User: The target is a glutamine amidotransferase domain-containing protein from Xylaria.

Target sequence: MVLDYPHKKLLGICWGHQTISSVFGGKLVDAAVPEMGVASVKLTNHGRAFFHEAAASETFNLQQHHRREVAAAPFGFVSLAQSNQCFLSESNAILTFQGHPEKDSETARLRLHDSMRWFGFDALSDEKAWAQLEMLINTPHDGEMVWRRVFEWVREPYSETGATQQKAALALAEKASKM

Starting minibinder: DLDVILRSSPDDVSIEVYRIDDEHVLIQIRVGGYLLFVLSSYPSVSRKGSIEERLQADRIRRLLRRELEELS

Co-folded model of the target and the binder:
Amino acid sequence: MVLDYPHKKLLGICWGHQTISSVFGGKLVDAAVPEMGVASVKLTNHGRAFFHEAAASETFNLQQHHRREVAAAPFGFVSLAQSNQCFLSESNAILTFQGHPEKDSETARLRLHDSMRWFGFDALSDEKAWAQLEMLINTPHDGEMVWRRVFEWVREPYSETGATQQKAALALAEKASKM
Amino acid sequence: DLDVILRSSPDDVSIEVYRIDDEHVLIQIRVGGYLLFVLSSYPSVSRKGSIEERLQADRIRRLLRRELEELS
Repeated sequence: MVLDYPHKKLLGICWGHQTISSVFGGKLVDAAVPEMGVASVKLTNHGRAFFHEAAASETFNLQQHHRREVAAAPFGFVSLAQSNQCFLSESNAILTFQGHPEKDSETARLRLHDSMRWFGFDALSDEKAWAQLEMLINTPHDGEMVWRRVFEWVREPYSETGATQQKAALALAEKASKM
Repeated sequence: DLDVILRSSPDDVSIEVYRIDDEHVLIQIRVGGYLLFVLSSYPSVSRKGSIEERLQADRIRRLLRRELEELS
């Protein structure tokens, strides 16, 4: 007898973060320095409220593997992290990360073999750069904490006021893209 | 990729993977009666032109509009 209220939520990781941001009017640029390996994600006030396990530290660590970044935030989203690293839609239906909560050091190392040409192996020919990269990849990461919060978030209701604003934001983004 | 997801997941999780193109996937994760869609990339670093990226964004934009309409 229970009416299922299937709540559908969308998570964007790396390319998904960038693509969702672009759809909602965000701007992408080439990063000044391509990132690979574990880096700190520093939380905003909204991010501390959302990621309660990281509220005291105000930061968590994620594997990075990207050459581009979001330079202009999308319409209808709240930034949960500094430097456009994490967005939550006002509807509470869409969450995005530039980093990779799904990667540990083992999977990140496998990506190195596939990524060497792309990240300019010829441009990174010095052994010191390789040693730094190995060290960054092996740094502890907080992917499991992030996934715990994501699975809690999946069960949260949408914001009805935010959903109306999200539809308006999408319309604004579509109008802006035609200019 | 799945290994970290599964280690962190509730017991009632199921996962299906749908390919969008050669480098990008949509992952459907069911958590009880709730549904999570994940947009992600394969571990391939392939350089694509900005035109290809715009076409992919248009395809994703249409999918997102449909999903947002179903939410309201």

All structures and binding outcomes here are computed predictions, not measurements.

The binder's Ser41 grazes the target's Trp15, and its Glu67 pairs with target Lys8. Do aspartate in place of Ser41 and phenylalanine in place of Glu67 strengthen predicted binding?

Expert: No, it roughly matches the starting design. The binder shifts, with Asp41 against target Cys14 and Phe67 against Leu10. The new packing may just offset the lost salt bridge.

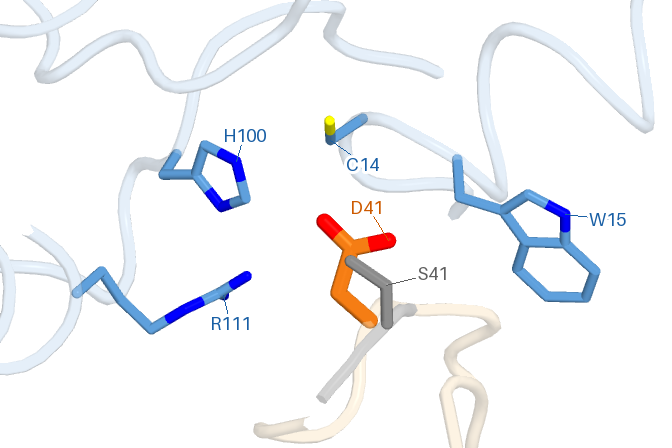
Aspartate in place of Ser41 near target Cys14 and Trp15, with old side chains gray, new ones orange and target residues blue. Throughout, dashed lines are the polar contacts of just the one model drawn; the description keeps to bonds found in a majority of the models.

User: Leu35 makes backbone hydrogen bonds to target His7 and Lys9, while Leu36 contacts Lys9, Trp153 and Val154. Is a design with tyrosine in place of Leu35 and alanine in place of Leu36 a stronger predicted binder?

Expert: No, far weaker, with no reliable pose. Alanine may leave a hydrophobic patch uncovered, though neither replacement is tested alone.

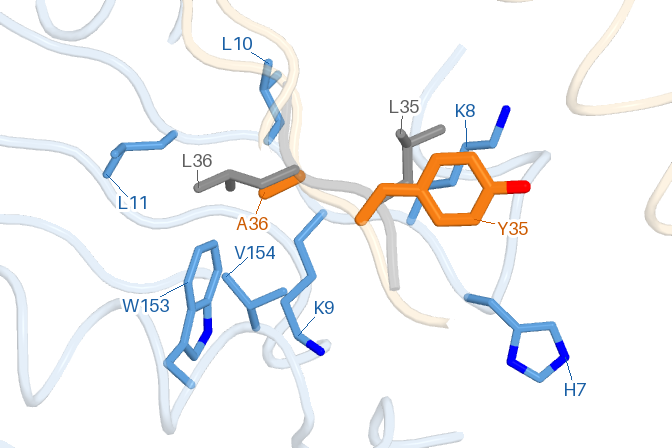
Tyrosine at 35 and alanine at 36, with target Lys9, Trp153 and Val154.

User: Arg7 forms salt bridges with target Asp104 and Glu144. In the model, does phenylalanine in place of Arg7 tighten or loosen the complex?

Expert: It loosens it. The binder shifts and Phe7 finds no lasting contact, probably because a neutral ring cannot pair with those acids.

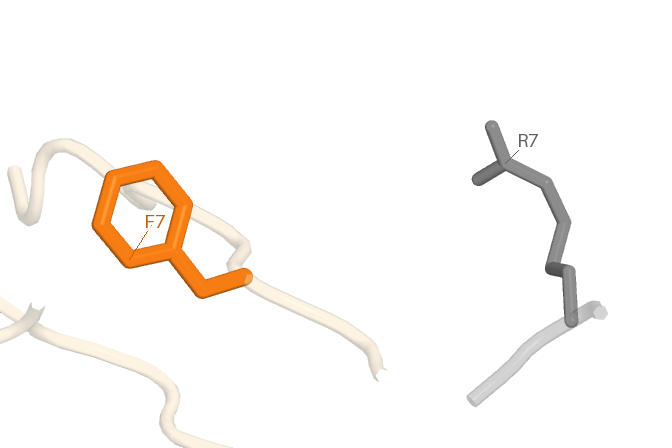
Phenylalanine in place of Arg7, with the old binder overlaid on the new pose.

User: Val31 touches target Phe151; Leu39 touches Leu10, Trp15 and Ile20. How do alanine in place of Val31 and phenylalanine in place of Leu39 alter the predicted interaction?

Expert: It is greatly diminished, and no dependable pose emerges. A ring at 39 may crowd the paired strands, but the two effects cannot be separated.

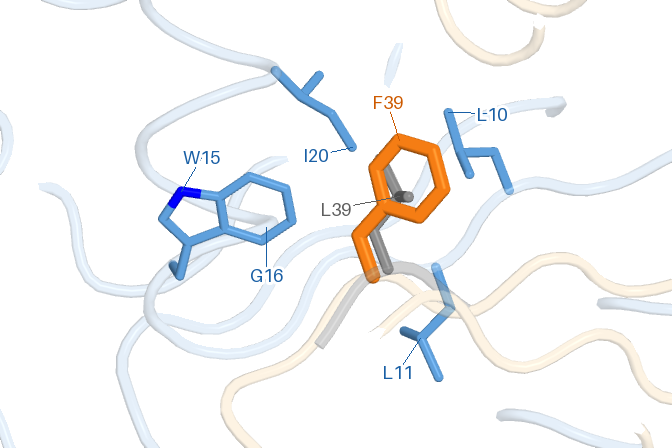
Phenylalanine in place of Leu39, with target Leu10, Trp15 and Ile20.

User: Asp3 lies near the like-charged target Asp104, and Val45 brushes Asp114. Would skipping isoleucine in place of Asp3 with arginine in place of Val45 mean missing a better binder?

Expert: No, predicted binding declines. The pose is too uncertain for contacts to explain why.

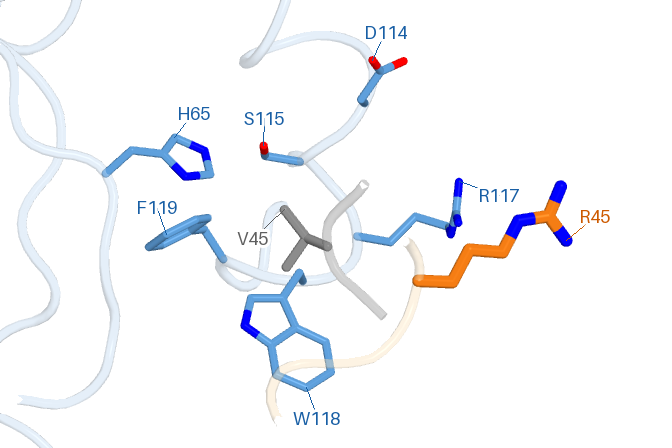
Arginine in place of Val45, overlaid on the earlier pose near target Asp114 and Trp118.

User: Ile5 contacts target Glu102 and Trp147; Ser40 grazes Ile13, Trp15 and Glu102. Do arginine in place of Ile5 and valine in place of Ser40 affect predicted binding?

Expert: They don't appear to. Arg5 has no stable partner, but Val40 meets target Ile13 in a shifted pose, perhaps compensating.

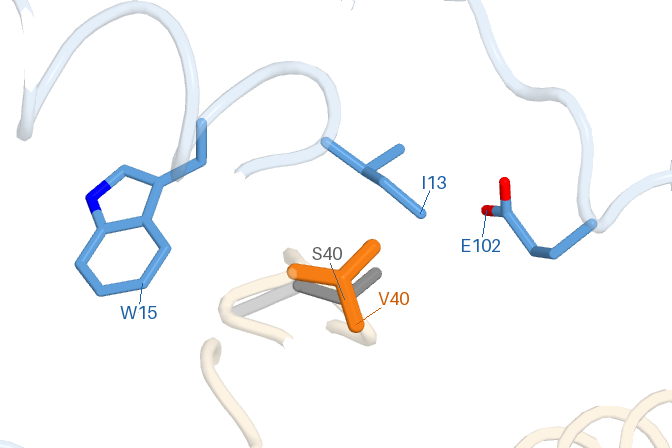
Valine in place of Ser40, with target Ile13, Trp15 and Glu102.

User: Ser41 still only skims target Trp15. Does aspartate in place of Ser41, alone, bring stronger predicted binding?

Expert: Yes, and this becomes the working design. Asp41 rests against target Cys14, and the shifted pose removes binder Asp3's repulsion with Asp104, although Arg7's bridge there also goes. Phe67 apparently cancelled this benefit earlier.

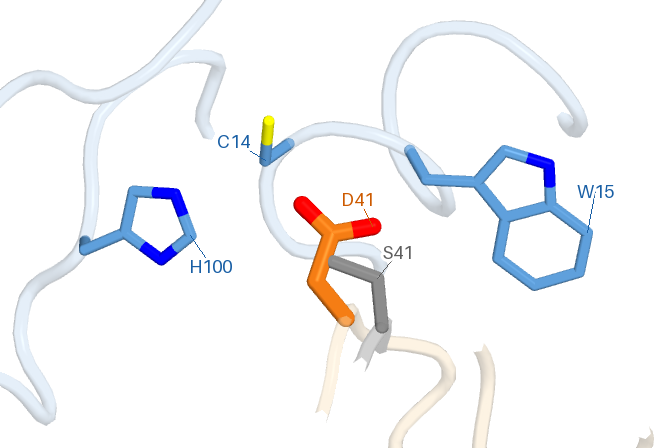
Aspartate in place of Ser41, with target Cys14, Trp15 and His100.

User: Val38 sits against target Leu11 and Ile13. Does leucine in place of Val38 make a stronger predicted binder?

Expert: No, an equivalent one. Leucine touches the same residues, suggesting either aliphatic side chain suffices.

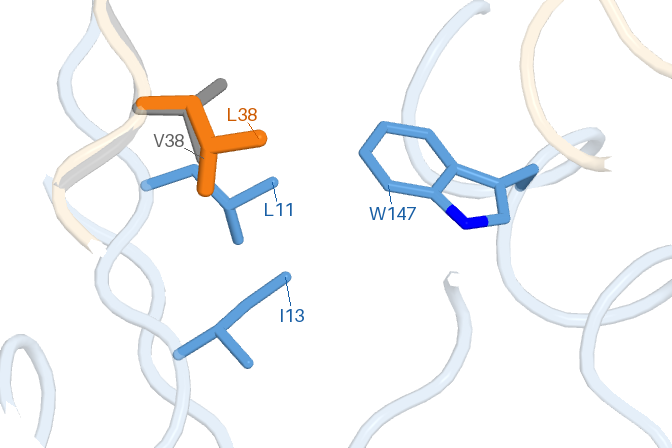
Leucine in place of Val38, with target Leu11, Ile13 and Trp147.

User: Leu35 leans on target Lys8, while Arg61 now has no steady partner. Do glutamate in place of Leu35 and tyrosine in place of Arg61 tighten or loosen the modelled complex?

Expert: Neither. Glu35 keeps the backbone bonds and adds a salt bridge to target Lys8, while Tyr61 finds no partner. The backbone probably matters most at 35.

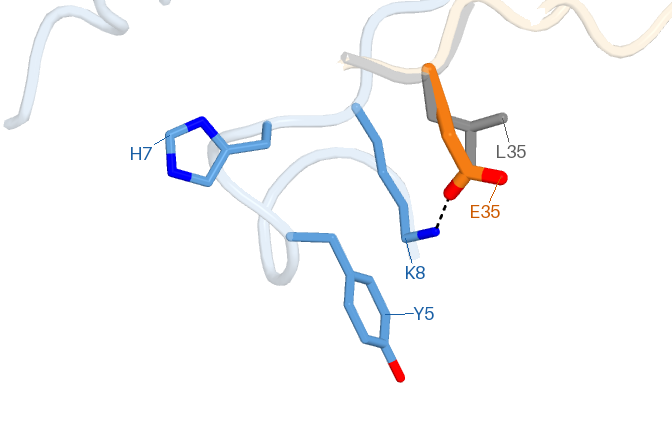
Glutamate in place of Leu35, with target His7 and Lys8.

User: Val31 contacts target Phe151, and Ser40 lightly touches Ile13, Trp15 and Glu102. How do leucine in place of Val31 and alanine in place of Ser40 alter the interaction?

Expert: It is predicted to be enhanced, so both enter the working design. Leu31 reaches target Val154 as well as Phe151, while Ala40 stays marginal. Extra hydrophobic contact may help, but neither replacement is isolated.

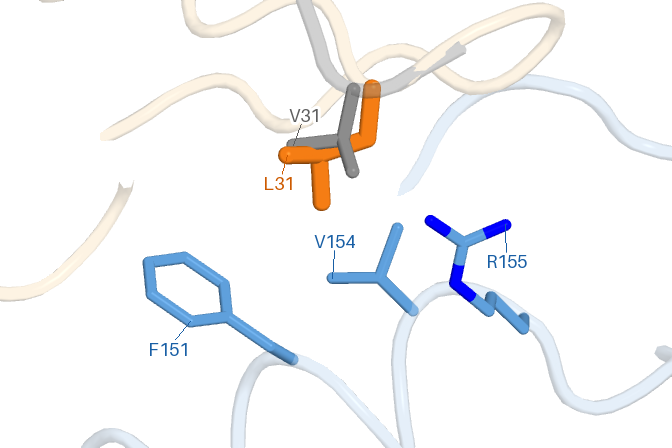
Leucine in place of Val31, with target Phe151, Val154 and Arg155.

User: Lys48 has no regular contact, and Gln56 now lies against target Glu102. I'm tempted to drop aspartate in place of Lys48 with valine in place of Gln56. Would I miss a better binder?

Expert: Yes, predicted binding improves, and both are carried forward. Asp48 grazes target Leu110 and Val56 stays on Glu102. The gain may be indirect: binder Tyr42 now hydrogen-bonds to Glu102, and binder Ile29 meets Trp147.

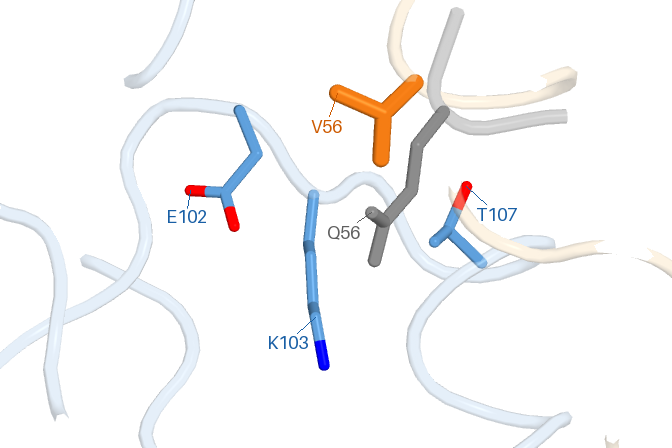
Valine in place of Gln56, with target Glu102, Lys103 and Thr107.

User: Besides that Tyr42 bond, binder Glu52 bridges to target Lys103 and Arg111. Do asparagine in place of Tyr42 and threonine in place of Glu52 affect binding?

Expert: They seem to: predicted binding weakens. Asn42 loses target Glu102, and Thr52 keeps only a contact with Leu110. Either loss could be responsible.

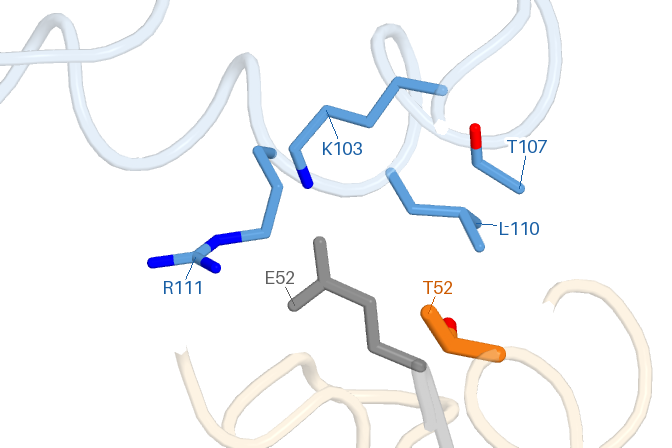
Threonine in place of Glu52, with target Lys103, Leu110 and Arg111.

User: Leu31 now rests on target Arg155. Does aspartate in place of Leu31 strengthen predicted binding?

Expert: No, it matches the working design. A salt bridge to Arg155 seems to substitute for the packing, so this position need not be hydrophobic.

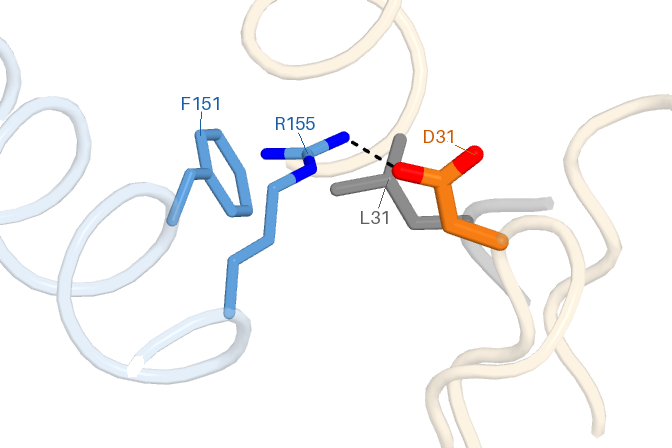
Aspartate in place of Leu31, with target Phe151 and Arg155.

User: Glu67 now lies against target Phe151. Does phenylalanine in place of Glu67 make a stronger predicted binder?

Expert: Yes, and it joins the working design. The ring contacts target Arg148, Phe151 and Glu152, and binder Arg66 reaches Glu144. Unlike before, position 67 faces an aromatic neighbor and has no Lys8 salt bridge to lose, which probably explains the difference.

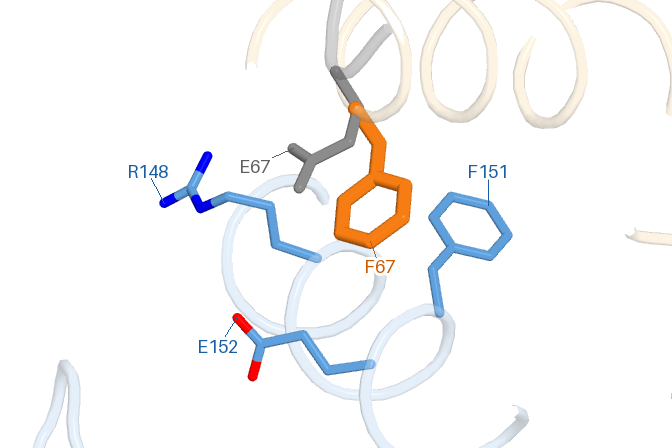
Phenylalanine in place of Glu67, with target Arg148, Phe151 and Glu152.

User: Tyr42 both packs against and hydrogen-bonds to target Glu102. Does valine in place of Tyr42 tighten or loosen the modelled complex?

Expert: It loosens it. Val42 makes a backbone bond to target Arg111 but loses Glu102. Like asparagine, it probably lacks tyrosine's reach.

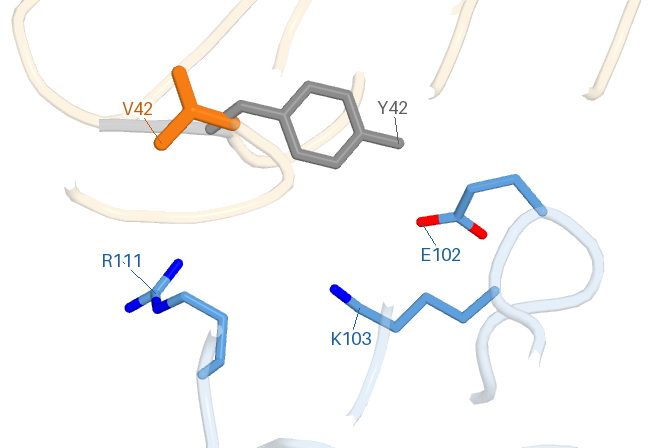
Valine in place of Tyr42, with target Glu102, Lys103 and Arg111.

User: Pro43 contacts target Arg111, and Leu55 contacts Glu106. How do alanine in place of Pro43 and arginine in place of Leu55 alter the predicted interaction?

Expert: They leave it essentially unaltered. Arg55 forms a salt bridge with target Glu106 while Ala43 hardly reaches Arg111, possibly an even trade.

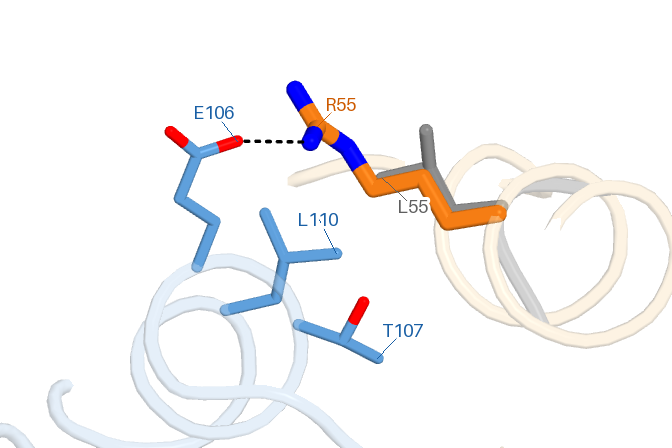
Arginine in place of Leu55, with target Glu106, Thr107 and Leu110.

User: Leu35 and Phe37 both touch target Lys8 and bond to its strand. Would dropping threonine in place of Leu35 with tyrosine in place of Phe37 mean missing a better binder?

Expert: No, predicted binding is about the same. Thr35 leaves target Lys8 and Tyr37 adds Ala173 and Glu174. Both keep their backbone bonds, which likely matter more.

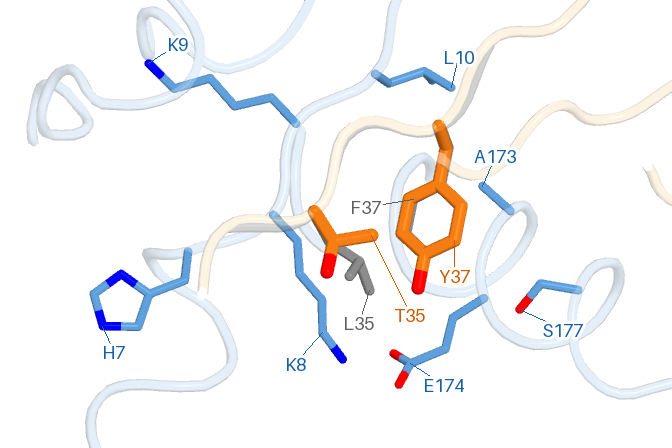
Threonine at 35 and tyrosine at 37, with target Lys8, Ala173 and Glu174.

User: Leu35 touches target Lys8, and Val38 touches Leu11 and Ile13. Do threonine in place of Leu35 and isoleucine in place of Val38 affect predicted binding?

Expert: They don't appear to. The strand contacts persist, and Ile38 gains target Trp147 as binder Ile29 loses it, perhaps cancelling out.

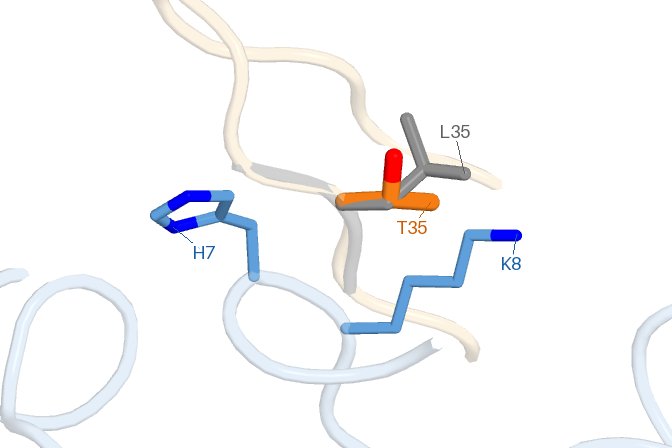
Threonine in place of Leu35, with target His7 and Lys8.

User: Which design is best overall, and what does this target want?

Expert: The best carries Leu31, Ala40, Asp41, Asp48, Val56 and Phe67. It has a confidently modelled interface and is predicted to bind far better than the start.

Final sequence: DLDVILRSSPDDVSIEVYRIDDEHVLIQIRLGGYLLFVLADYPSVSRDGSIEERLVADRIRRLLRRFLEELS

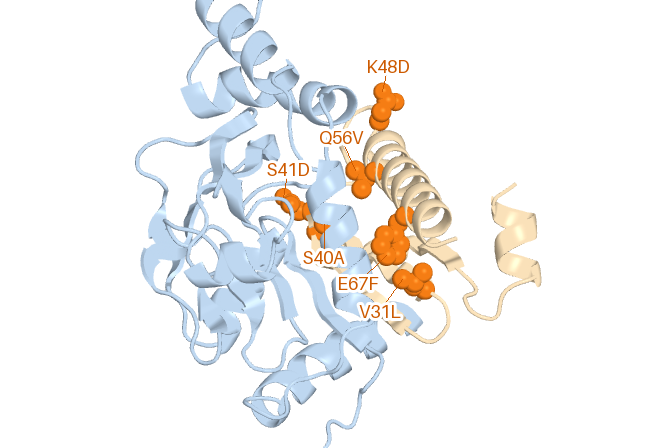
The final complex, with the target pale blue, the binder pale orange and replaced side chains as orange spheres.

The predictions favor a binder strand whose residues 35, 37 and 39 pair through the backbone with target His7, Lys9, Leu11 and Ile13. Position 35 accepts leucine, glutamate or threonine, 37 either phenylalanine or tyrosine, and 38 valine, leucine or isoleucine. Leucines at 36 and 39 appear worth keeping, since paired replacements that shrink the first or enlarge the second fare far worse.

Beyond the strand, they favor aspartate at 41, tyrosine at 42 reaching target Glu102, and phenylalanine at 67 once it faces Phe151. Leucine or aspartate serves at 31, and glutamate at 52 plausibly suits target Lys103 and Arg111. They discourage shortening Tyr42 or removing charged partners such as Arg7 while its salt bridges are in place, though adding a salt bridge does not by itself ensure a predicted gain.